Reading a minibinder against a PhiE125 gp8 family phage protein

The target is a PhiE125 gp8 family phage protein, and the chain shown may be only one domain of it. The binder is a minibinder of two helices joined by a short loop. Residues are numbered along each chain as shown.

Target sequence: MPLQLVTPPALEPVTLSEARLHLRVDTADDDPLIGALISAARLHAEMLTARQFLPARWRLVLDRFTPMVLLNRSPVVSVVSVRYLDMGGLWQIMPATDYVVESSSEPARITPAFGKIWPPTLPQIGSVEILFDAGYADATKVPDGIKRWMLLRVGSLYQHREEMSVLPAGRIDPLPFVDSLLDPYRVVTLL

Starting binder sequence: SFKFTSKEKEEIIEKAFDLALKVIFKMARSKKFSSEQAEIFNKINKRLLEGIEELYLFLQSLN

Here is the predicted structure of the unmutated complex.
């Protein structure tokens, strides 16, 4: 699989305290459930937007370089390394001066630097690895619309917790949920 | 090799979330977790959600 999570985020964009306030819950009794709902809402929104909300490290694994390589987790903070298997089967680390990372638009993309070309790589699965950091710097930098969506999602799920524990198969979103709150933050993935 | 439409990928992911949430709610019905049990509950839920993330990444790789 081309993207691999190397270092997961340490925190969620919405804390238990923030969620309890939104839910008007004043005890810790449901904290394990609420914590799970926060993580589910975060993961769902990250998938819908092609974003990483809080800092994480990812590895992109490719069989070869393409002329322009896309990093499909936004925003990209930095490219940690680009490495490849050479024709002799040895890992080589590309100097940072041999490639350009363009991250002013999303998704970020990597091309060879001016006057450089992608090196030949061993013709096998996984010959190229790009390690990168993505995410907003902290929870205060996560767009408010994303946090509002997460709180609405958690609220909807929590309010229907008894029904959700006994419902048969099918969708478990018991209220219409306005996914359009995420639309401004969706990253279009081009291949 | 598989080929899924964008709609089919979306449906698979939505169903996976629905199933995971139903499992989470069924476990939470016990309502009386010790601190140790709450920790185990949190670890199980983390792994369920990690599985959905892996499924999403797999589906994205099929195009």
């Amino acid at each position: 699989m081309p993207l691999q999570l190397v270092t997961p985020p340490a925190l969620e964009p919405v804390t238990l305290s923030e969620a309890r306030l939104h839910l008007r819950v004043d005890t810790a009794d449901d904290d394990p459930l609420i914590g799970a709902l926060i993580s589910a809402a975060r993961l769902h929104a990250e998938m819908l937007t092609a974003r990483q909300f809080l800092p994480a490290r990812w590895r992109l694994v490719l069989d070869r370089f393409t002329p322009m390589v896309l990093l499909n987790r936004s925003p990209v903070v930095s490219v940690v390394s680009v490495r490849y298997l050479d024709m002799g089967g040895l890992w080589q680390i590309m100097p940072a001066t041999d490639y350009v990372v363009e991250s002013s638009s999303e998704p970020a993309r990597i091309t060879p630097a001016f006057g450089k070309i992608w090196p030949p790589t061993l013709p096998q699965i996984g010959s190229v690895e790009i390690l990168f950091d993505a995410g907003y710097a902290d929870a205060t930098k996560v767009p408010d619309g994303i946090k509002r969506w997460m709180l609405l999602r958690v609220g909807s799920l929590y309010q229907h917790r008894e029904e959700m524990s006994v419902l048969p198969a099918g969708r478990i979103d018991p209220l219409p949920f306005v996914d359009s709150l995420l639309d401004p933050y969706r990253v279009v993935t081009l291949l | 090799s598989f080929k899924f439409t964008s709609k089919e990928k979306e449906e698979i992911i939505e169903k996976a979330f629905d199933l995971a949430l139903k499992v989470i709610f069924k476990m939470a019905r016990s309502k009386k977790f010790s601190s140790e049990q709450a920790e185990i509950f949190n670890k199980i839920n983390k792994r369920l959600l990690e599985g959905i993330e892996e499924l999403y990444l797999f589906l994205q790789s099929l195009n």

How does the starting design sit? Its first helix runs along two target helices. The binder's Phe17 rests on the target's Ala40, Leu43, His44 and Met47, Glu14 hydrogen-bonds to His44, and Phe25 reaches into a pocket lined by Leu33, Leu37, Leu157, Arg161, Met164 and Ser165. In the loop, the binder's Phe33 covers the target's Pro32. The second helix lays Leu49 on Ser39, Ala40 and Leu43, then carries Tyr56 to Met47, Leu57 to Leu3 and Trp58, and Phe58 to Met1. The side chain of the binder's Asp18 also hydrogen-bonds to the backbone of the target's Ile172.

The structures here are computed, and the verdicts on binding come from scoring those predicted interfaces, not from measurement. Each design is compared with the current lead, meaning the best design so far.

Start near the end of the second helix, with isoleucine in place of Leu57. The leucine touches the target's Leu3 and Trp58. Judge this variant: does predicted binding to the target drop?

Result: No, it is predicted to hold about steady, so the starting design remains the current lead. Ile57 keeps Leu3 and Trp58 and adds Met1. The likely reason is that both side chains are greasy and of similar size, so this patch accepts either.

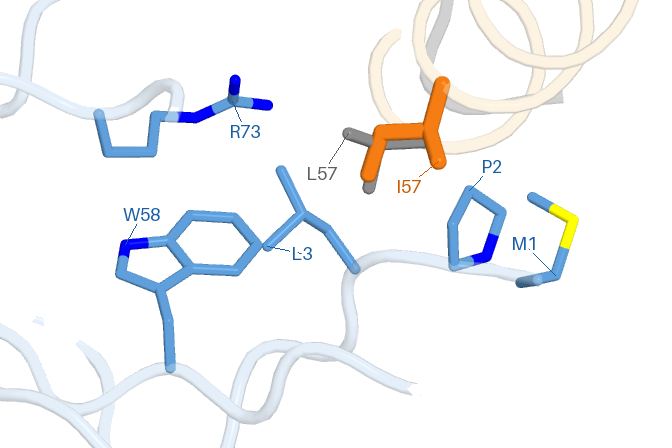
Isoleucine in place of the binder's Leu57 (old side chain gray, new one orange), with the target's Met1, Pro2, Leu3, Trp58 and Arg73 in blue. Here and below, any dashes link polar atoms that lie close in one sampled model; the description keeps to bonds found in a majority of the models.

Now move to the middle of the first helix, with leucine in place of Phe25. The phenylalanine fills the pocket between the target's Leu33, Leu37, Leu157, Arg161, Met164 and Ser165. How would you characterise the binding outcome?

Result: Improved binding, by prediction, and this mutation is carried into the current lead. Leu25 still meets Leu33, Arg161, Met164 and Ser165, but lets go of Leu37 and Leu157. It touches less and yet ranks better; perhaps the smaller side chain fits with less crowding, though the contacts alone do not prove it.

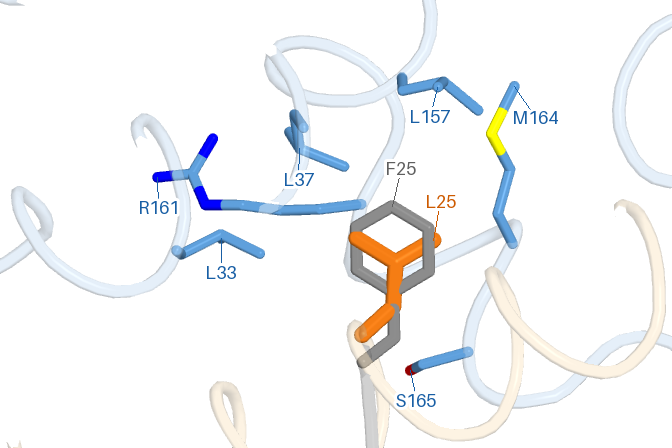
Leucine in place of the binder's Phe25, with the target's Leu33, Leu37, Leu157, Arg161, Met164 and Ser165.

The next design carries two mutations: proline in place of Glu14 on the first helix, and valine in place of Ile52 on the second. Glu14 hydrogen-bonds to the target's His44, and Ile52 rests on Met47. Can you tell how binding shifts, if at all?

Result: It shifts sharply downward in the prediction, and the current lead stays. The model no longer places the binder reliably, so there are no new contacts worth reading. Proline tends to disrupt a helix and cannot replace glutamate's charged side chain, which may explain much of the fall, but the two mutations are not separated here.

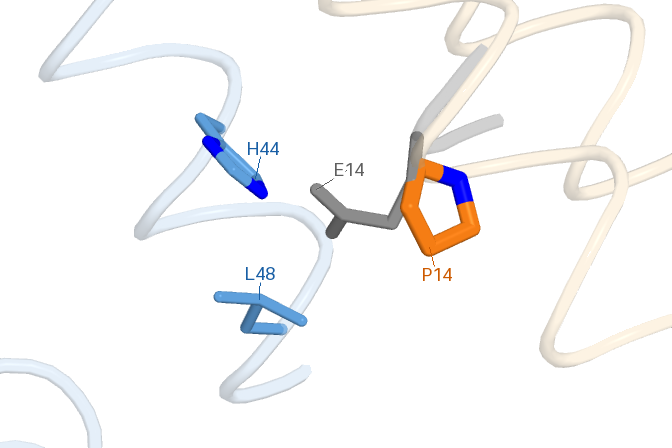
Proline in place of the binder's Glu14, with the target's His44 and Leu48.

Three mutations come together next: glutamate in place of Lys22, tryptophan in place of Phe41, and aspartate in place of Asn45. The side chain of Lys22 hydrogen-bonds to the backbone of the target's Pro168 and lies on Ile172. Phe41 covers Pro32 and Leu33, and Asn45 sits on Ala36. Hypothetically, would this make the binder worse at binding the target, or better?

Result: Far worse, by prediction; the current lead is unchanged. Glu22 only grazes Gly170, Trp41 finds no lasting partner, and Asp45 makes slight contact with Ala36. Elsewhere, the binder's Phe33 comes away from Pro32. Reversing the charge at position 22 plausibly costs the lysine's hold on the target's loop, but the share owed to each mutation is unknown.

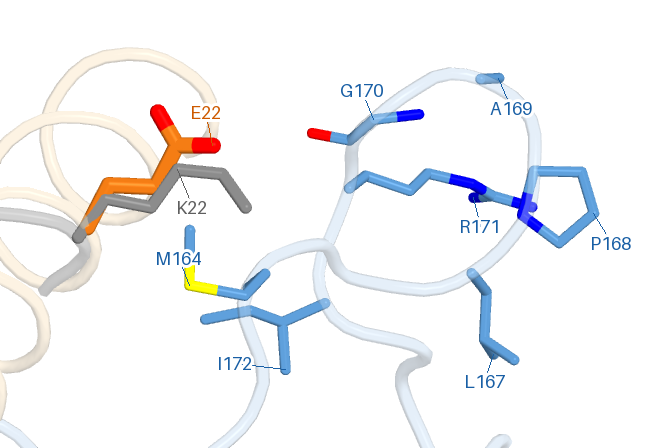
Glutamate in place of the binder's Lys22, with the target's Met164, Leu167, Pro168, Ala169, Gly170, Arg171 and Ile172.

Another trio revisits some of this ground: leucine in place of Lys22, valine in place of Ala28, and proline in place of Phe41. The old residues meet the target at Pro168 and Ile172, at Leu33, and at Pro32 and Leu33, respectively. Suppose a supervisor asks for a check: is this a better binder than the current lead?

Result: No, it is predicted to be a much poorer binder, and the current lead stands. Again the modelled placement is too uncertain for its contacts to be trusted. A proline within the second helix is a plausible source of trouble, but the other two mutations could also contribute.

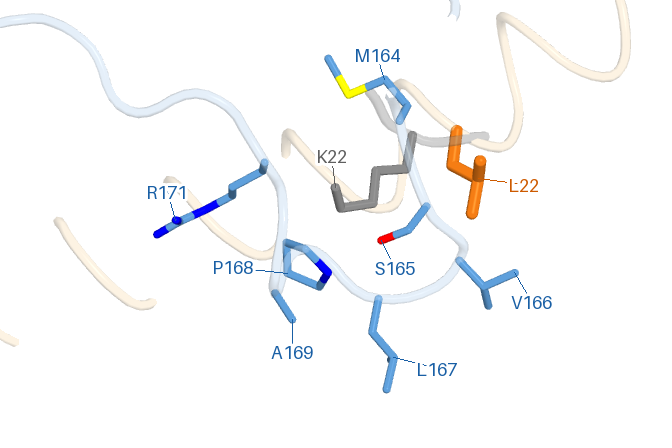
Leucine in place of the binder's Lys22, with the target's Met164, Ser165, Val166, Leu167, Pro168, Ala169 and Arg171.

Consider two positions near the start of the binder: leucine in place of Phe4, and methionine in place of Glu10. Neither old residue has a lasting contact with the target. How does this variant bind compared with the current lead?

Result: It is predicted to bind more tightly, and both mutations join the current lead. Leu4 still touches nothing steadily, while Met10 lightly meets the target's Leu48. Exchanging a charge for a greasy side chain beside a leucine may help, but so slight a contact hardly explains the gain, and the pair cannot be divided.

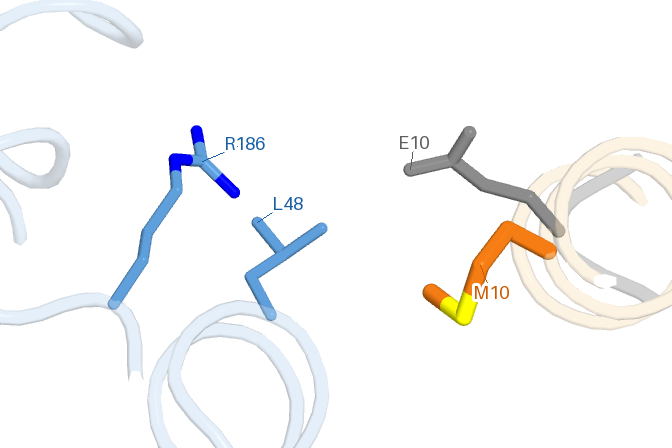
Methionine in place of the binder's Glu10, with the target's Leu48 and Arg186.

Both changes in the next design are on the second helix: glycine in place of Ala38, which rests on the target's Pro32, and isoleucine in place of Ser61, which lies against Pro2. Judge the variant: does binding drop?

Result: Yes, it is predicted to drop, and the current lead stays. Gly38 loses Pro32, whereas Ile61 keeps Pro2. Further away, the binder's Lys22 loses its hydrogen bond to the backbone of Gly170, and Leu57 leaves Trp58. Glycine has no side chain to cover the proline, which may be part of the cost, but neither mutation was tested alone.

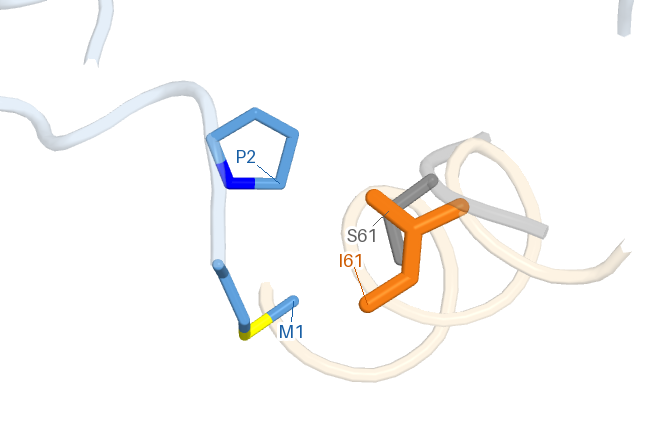
Isoleucine in place of the binder's Ser61, with the target's Met1 and Pro2.

Return to position 14 with a gentler change: aspartate in place of Glu14. The glutamate both hydrogen-bonds to the target's His44 and lies against it. How would you characterise the outcome?

Result: Essentially unchanged binding, by prediction, so the current lead keeps its glutamate. Asp14 retains the hydrogen bond to His44 but not the broader contact. Both residues are acidic, and keeping that character probably matters more here than the difference in length.

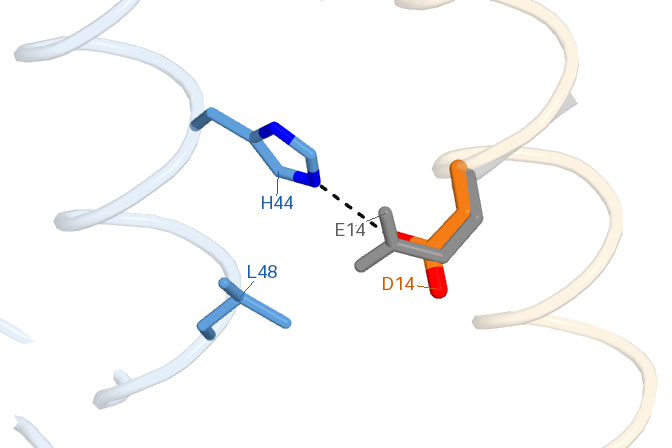
Aspartate in place of the binder's Glu14, with the target's His44 and Leu48.

At the end of the first helix and into the loop, try threonine in place of Lys26 together with aspartate in place of Arg29. Lys26 lightly touches the target's Ser165; Arg29 brushes Glu162, Ser165 and Val166. Which way does binding shift, if it shifts?

Result: It shifts downward in the prediction, and the current lead is kept. Thr26 still grazes Ser165, but Asp29 now brings a negative charge close to the target's Glu162. Repulsion between like charges is a reasonable explanation, although the threonine's share remains unknown.

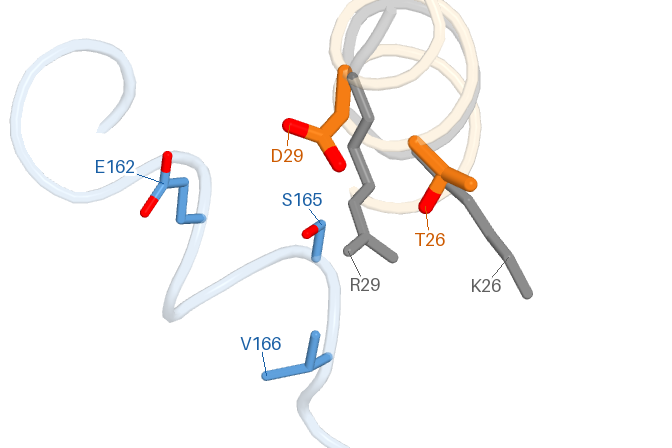
Threonine in place of the binder's Lys26 and aspartate in place of its Arg29, with the target's Glu162, Ser165 and Val166.

What of the aromatic residue on the first helix? Put isoleucine in place of Phe17, which covers the target's Leu43, His44 and Met47. Hypothetically, is the binder worse for it, or better?

Result: Worse, by prediction, and the current lead stays. Ile17 holds His44 but no longer reaches Leu43 or Met47. The binder's Asp18 gains a salt bridge with the target's Arg153, yet this does not rescue the ranking. The smaller side chain probably covers too little of the greasy patch.

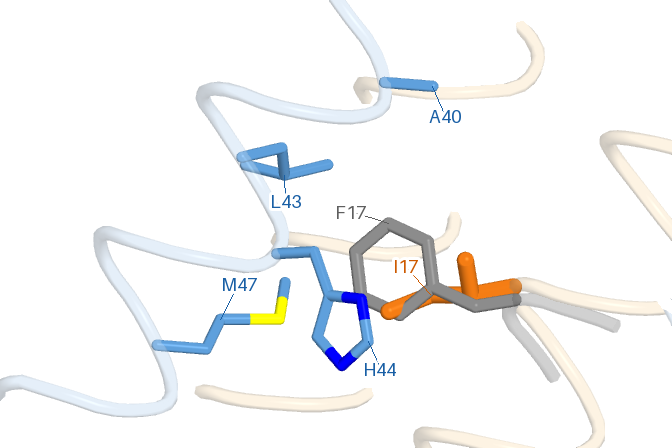
Isoleucine in place of the binder's Phe17, with the target's Ala40, Leu43, His44 and Met47.

Perhaps the same position would take a different aromatic ring: tyrosine in place of Phe17, with the same Leu43, His44 and Met47 beneath the old residue. If asked to check, would you call this the better binder?

Result: No, it is predicted to be a poorer binder than the current lead, which is unchanged. The side chain of Tyr17 hydrogen-bonds to the backbone of the target's Ala40 and rests on Ala40 and His44, but it gives up Leu43 and Met47. The added polar group probably suits this greasy patch less well, even with a hydrogen bond in return.

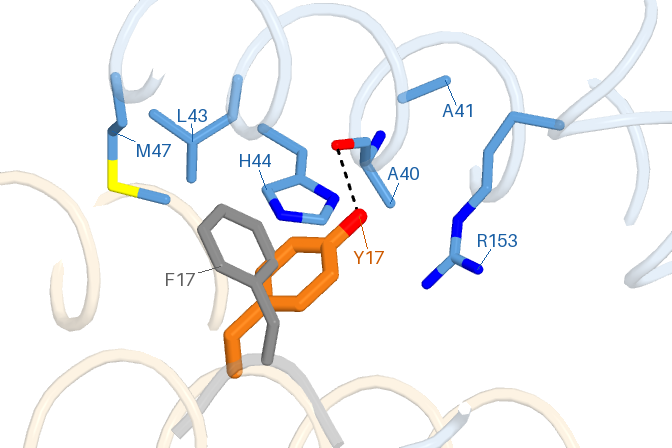
Tyrosine in place of the binder's Phe17, with the target's Ala40, Ala41, Leu43, His44, Met47 and Arg153.

Go to the far end of the second helix, with glutamate in place of Gln60. The glutamine has no steady contact with the target. How does this variant bind compared with the current lead?

Result: It is predicted to bind about as the current lead does, so the lead is not replaced. Glu60 forms a salt bridge with the target's Arg73 and touches Leu191. At the same time, the binder's Phe33 and Ala38 lose Pro32. The new charge pairing may be offset by those losses.

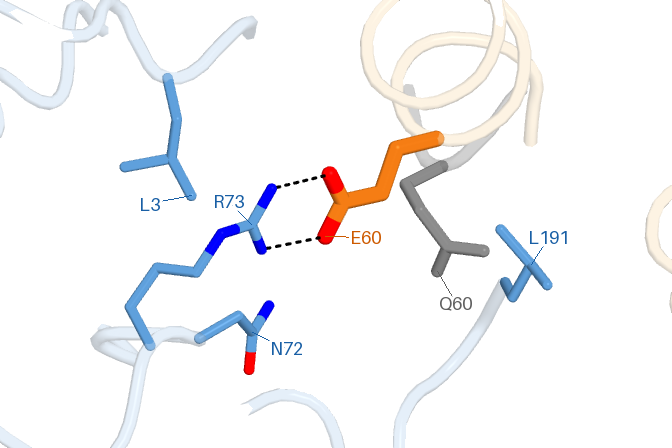
Glutamate in place of the binder's Gln60, with the target's Leu3, Asn72, Arg73 and Leu191.

Position 22 now gets a test of its own: leucine in place of Lys22. In the current lead, the lysine's side chain hydrogen-bonds to the backbone of the target's Gly170. Does binding drop?

Result: Yes, it is predicted to drop, and the current lead keeps its lysine. Leu22 settles on Ala169 and Ile172, but the hydrogen bond is gone. Greasy contact does not seem to repay the loss of a charged, polar group beside this loop.

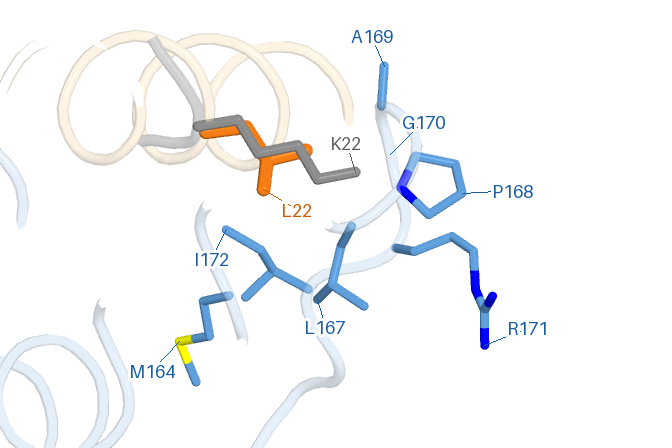
Leucine in place of the binder's Lys22, with the target's Met164, Leu167, Pro168, Ala169, Gly170, Arg171 and Ile172.

Now combine three mutations: aspartate in place of Glu14, tyrosine in place of Phe58, and glutamate in place of Gln60. Glu14 holds the target's His44, while Phe58 and Gln60 have no steady partners in the current lead. How would you characterise the outcome?

Result: Improved binding, by prediction, and all three mutations enter the current lead. Asp14 keeps its hydrogen bond to His44, Tyr58 lightly touches Met1, and Glu60 pairs with Arg73. The acidic changes at 14 and 60 each made little difference alone, so the gain may come from the tyrosine or from the combination; the contacts do not settle which.

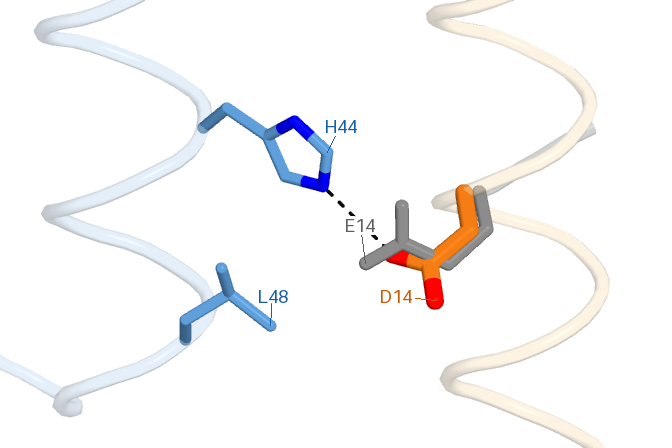
Aspartate in place of the binder's Glu14, with the target's His44 and Leu48.

Two leucines on the first helix change next: glutamine in place of Leu19, which rests on the target's Ala169, and valine in place of Leu25, which meets Leu33, Arg161, Met164 and Ser165. How does binding shift, if at all?

Result: It shifts downward in the prediction, and the current lead is retained. Gln19 only skims Ala169 and Gly170, while Val25 keeps Arg161 and Met164 but loses Leu33 and Ser165. The shorter valine probably fills less of the pocket, though the glutamine may share the blame.

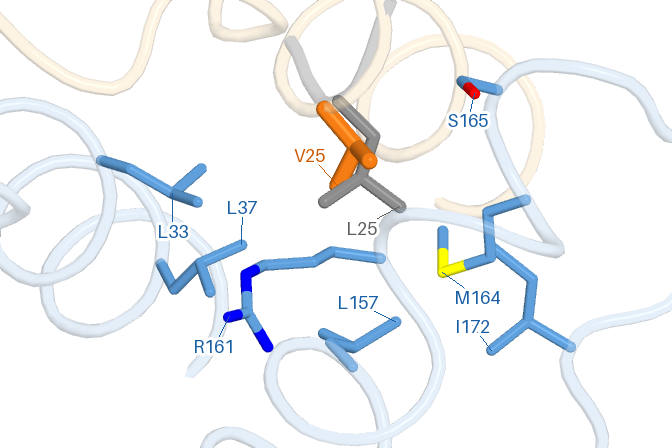
Valine in place of the binder's Leu25, with the target's Leu33, Leu37, Leu157, Arg161, Met164, Ser165 and Ile172.

Consider one more trio: tyrosine in place of Lys9, glycine in place of Phe33, and tryptophan in place of Leu49. Lys9 lies on the target's Leu191, Phe33 on Pro32, and Leu49 on Ser39 and Ala40. Hypothetically, does this make the binder worse, or better?

Result: Far worse, by prediction, so the current lead stays. Tyr9 and Gly33 have no steady contact, and Trp49 moves onto Leu43 and His44. The binder's Leu19 and Ile52 also lose their partners. A bulky tryptophan may not fit where leucine did, but the three effects cannot be separated.

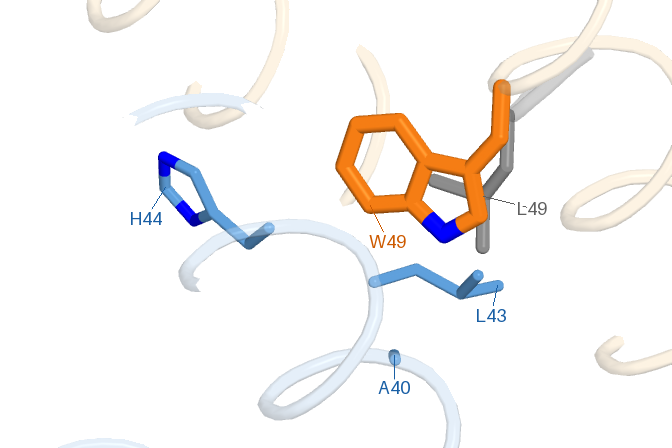
Tryptophan in place of the binder's Leu49, with the old binder laid onto the new pose and the target's Ala40, Leu43 and His44.

The overall best is therefore the design carrying Leu4, Met10, Asp14, Leu25, Tyr58 and Glu60. It is predicted to bind far better than the starting design, with a confidently modelled interface.

Best binder sequence: SFKLTSKEKMEIIDKAFDLALKVILKMARSKKFSSEQAEIFNKINKRLLEGIEELYLYLESLN

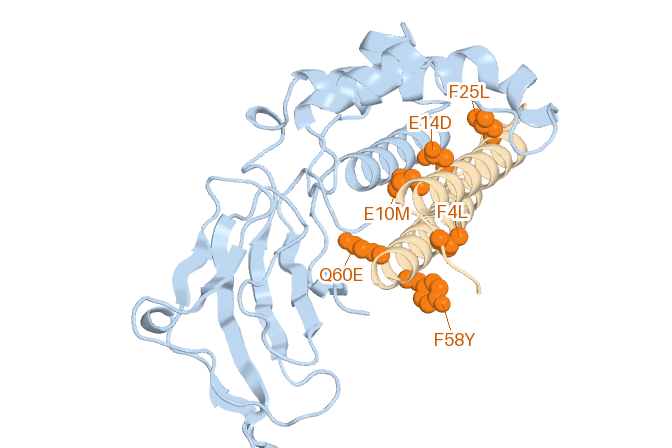
The whole final complex, target pale blue and binder pale orange, with the side chains that differ from the start as orange spheres.

What, then, does this target want from a binder? The predictions favor a greasy first helix with a few well-placed polar groups. Position 17 wants phenylalanine over Leu43, His44 and Met47: isoleucine and tyrosine each fall short alone. Position 25 favors leucine over phenylalanine; valine also ranks lower, but only alongside a change at 19. Position 22 favors lysine beside the loop from Leu167 to Ile172, since leucine is worse even by itself. An acid at 14 suits His44, and aspartate and glutamate do about equally well.

On the second helix, leucine or isoleucine serves at 57. Glutamate at 60 can pair with Arg73, but shows no clear gain alone. Keeping Phe33, Ala38 and Phe41 around Pro32, and Leu49 on Ser39 and Ala40, looks prudent, though every change there came with others. The same doubt covers the benefits of Met10 and Tyr58. The predictions advise against proline within either helix, a negative charge at 22, or one at 29 near Glu162, with the caution that these too were tried only in combination.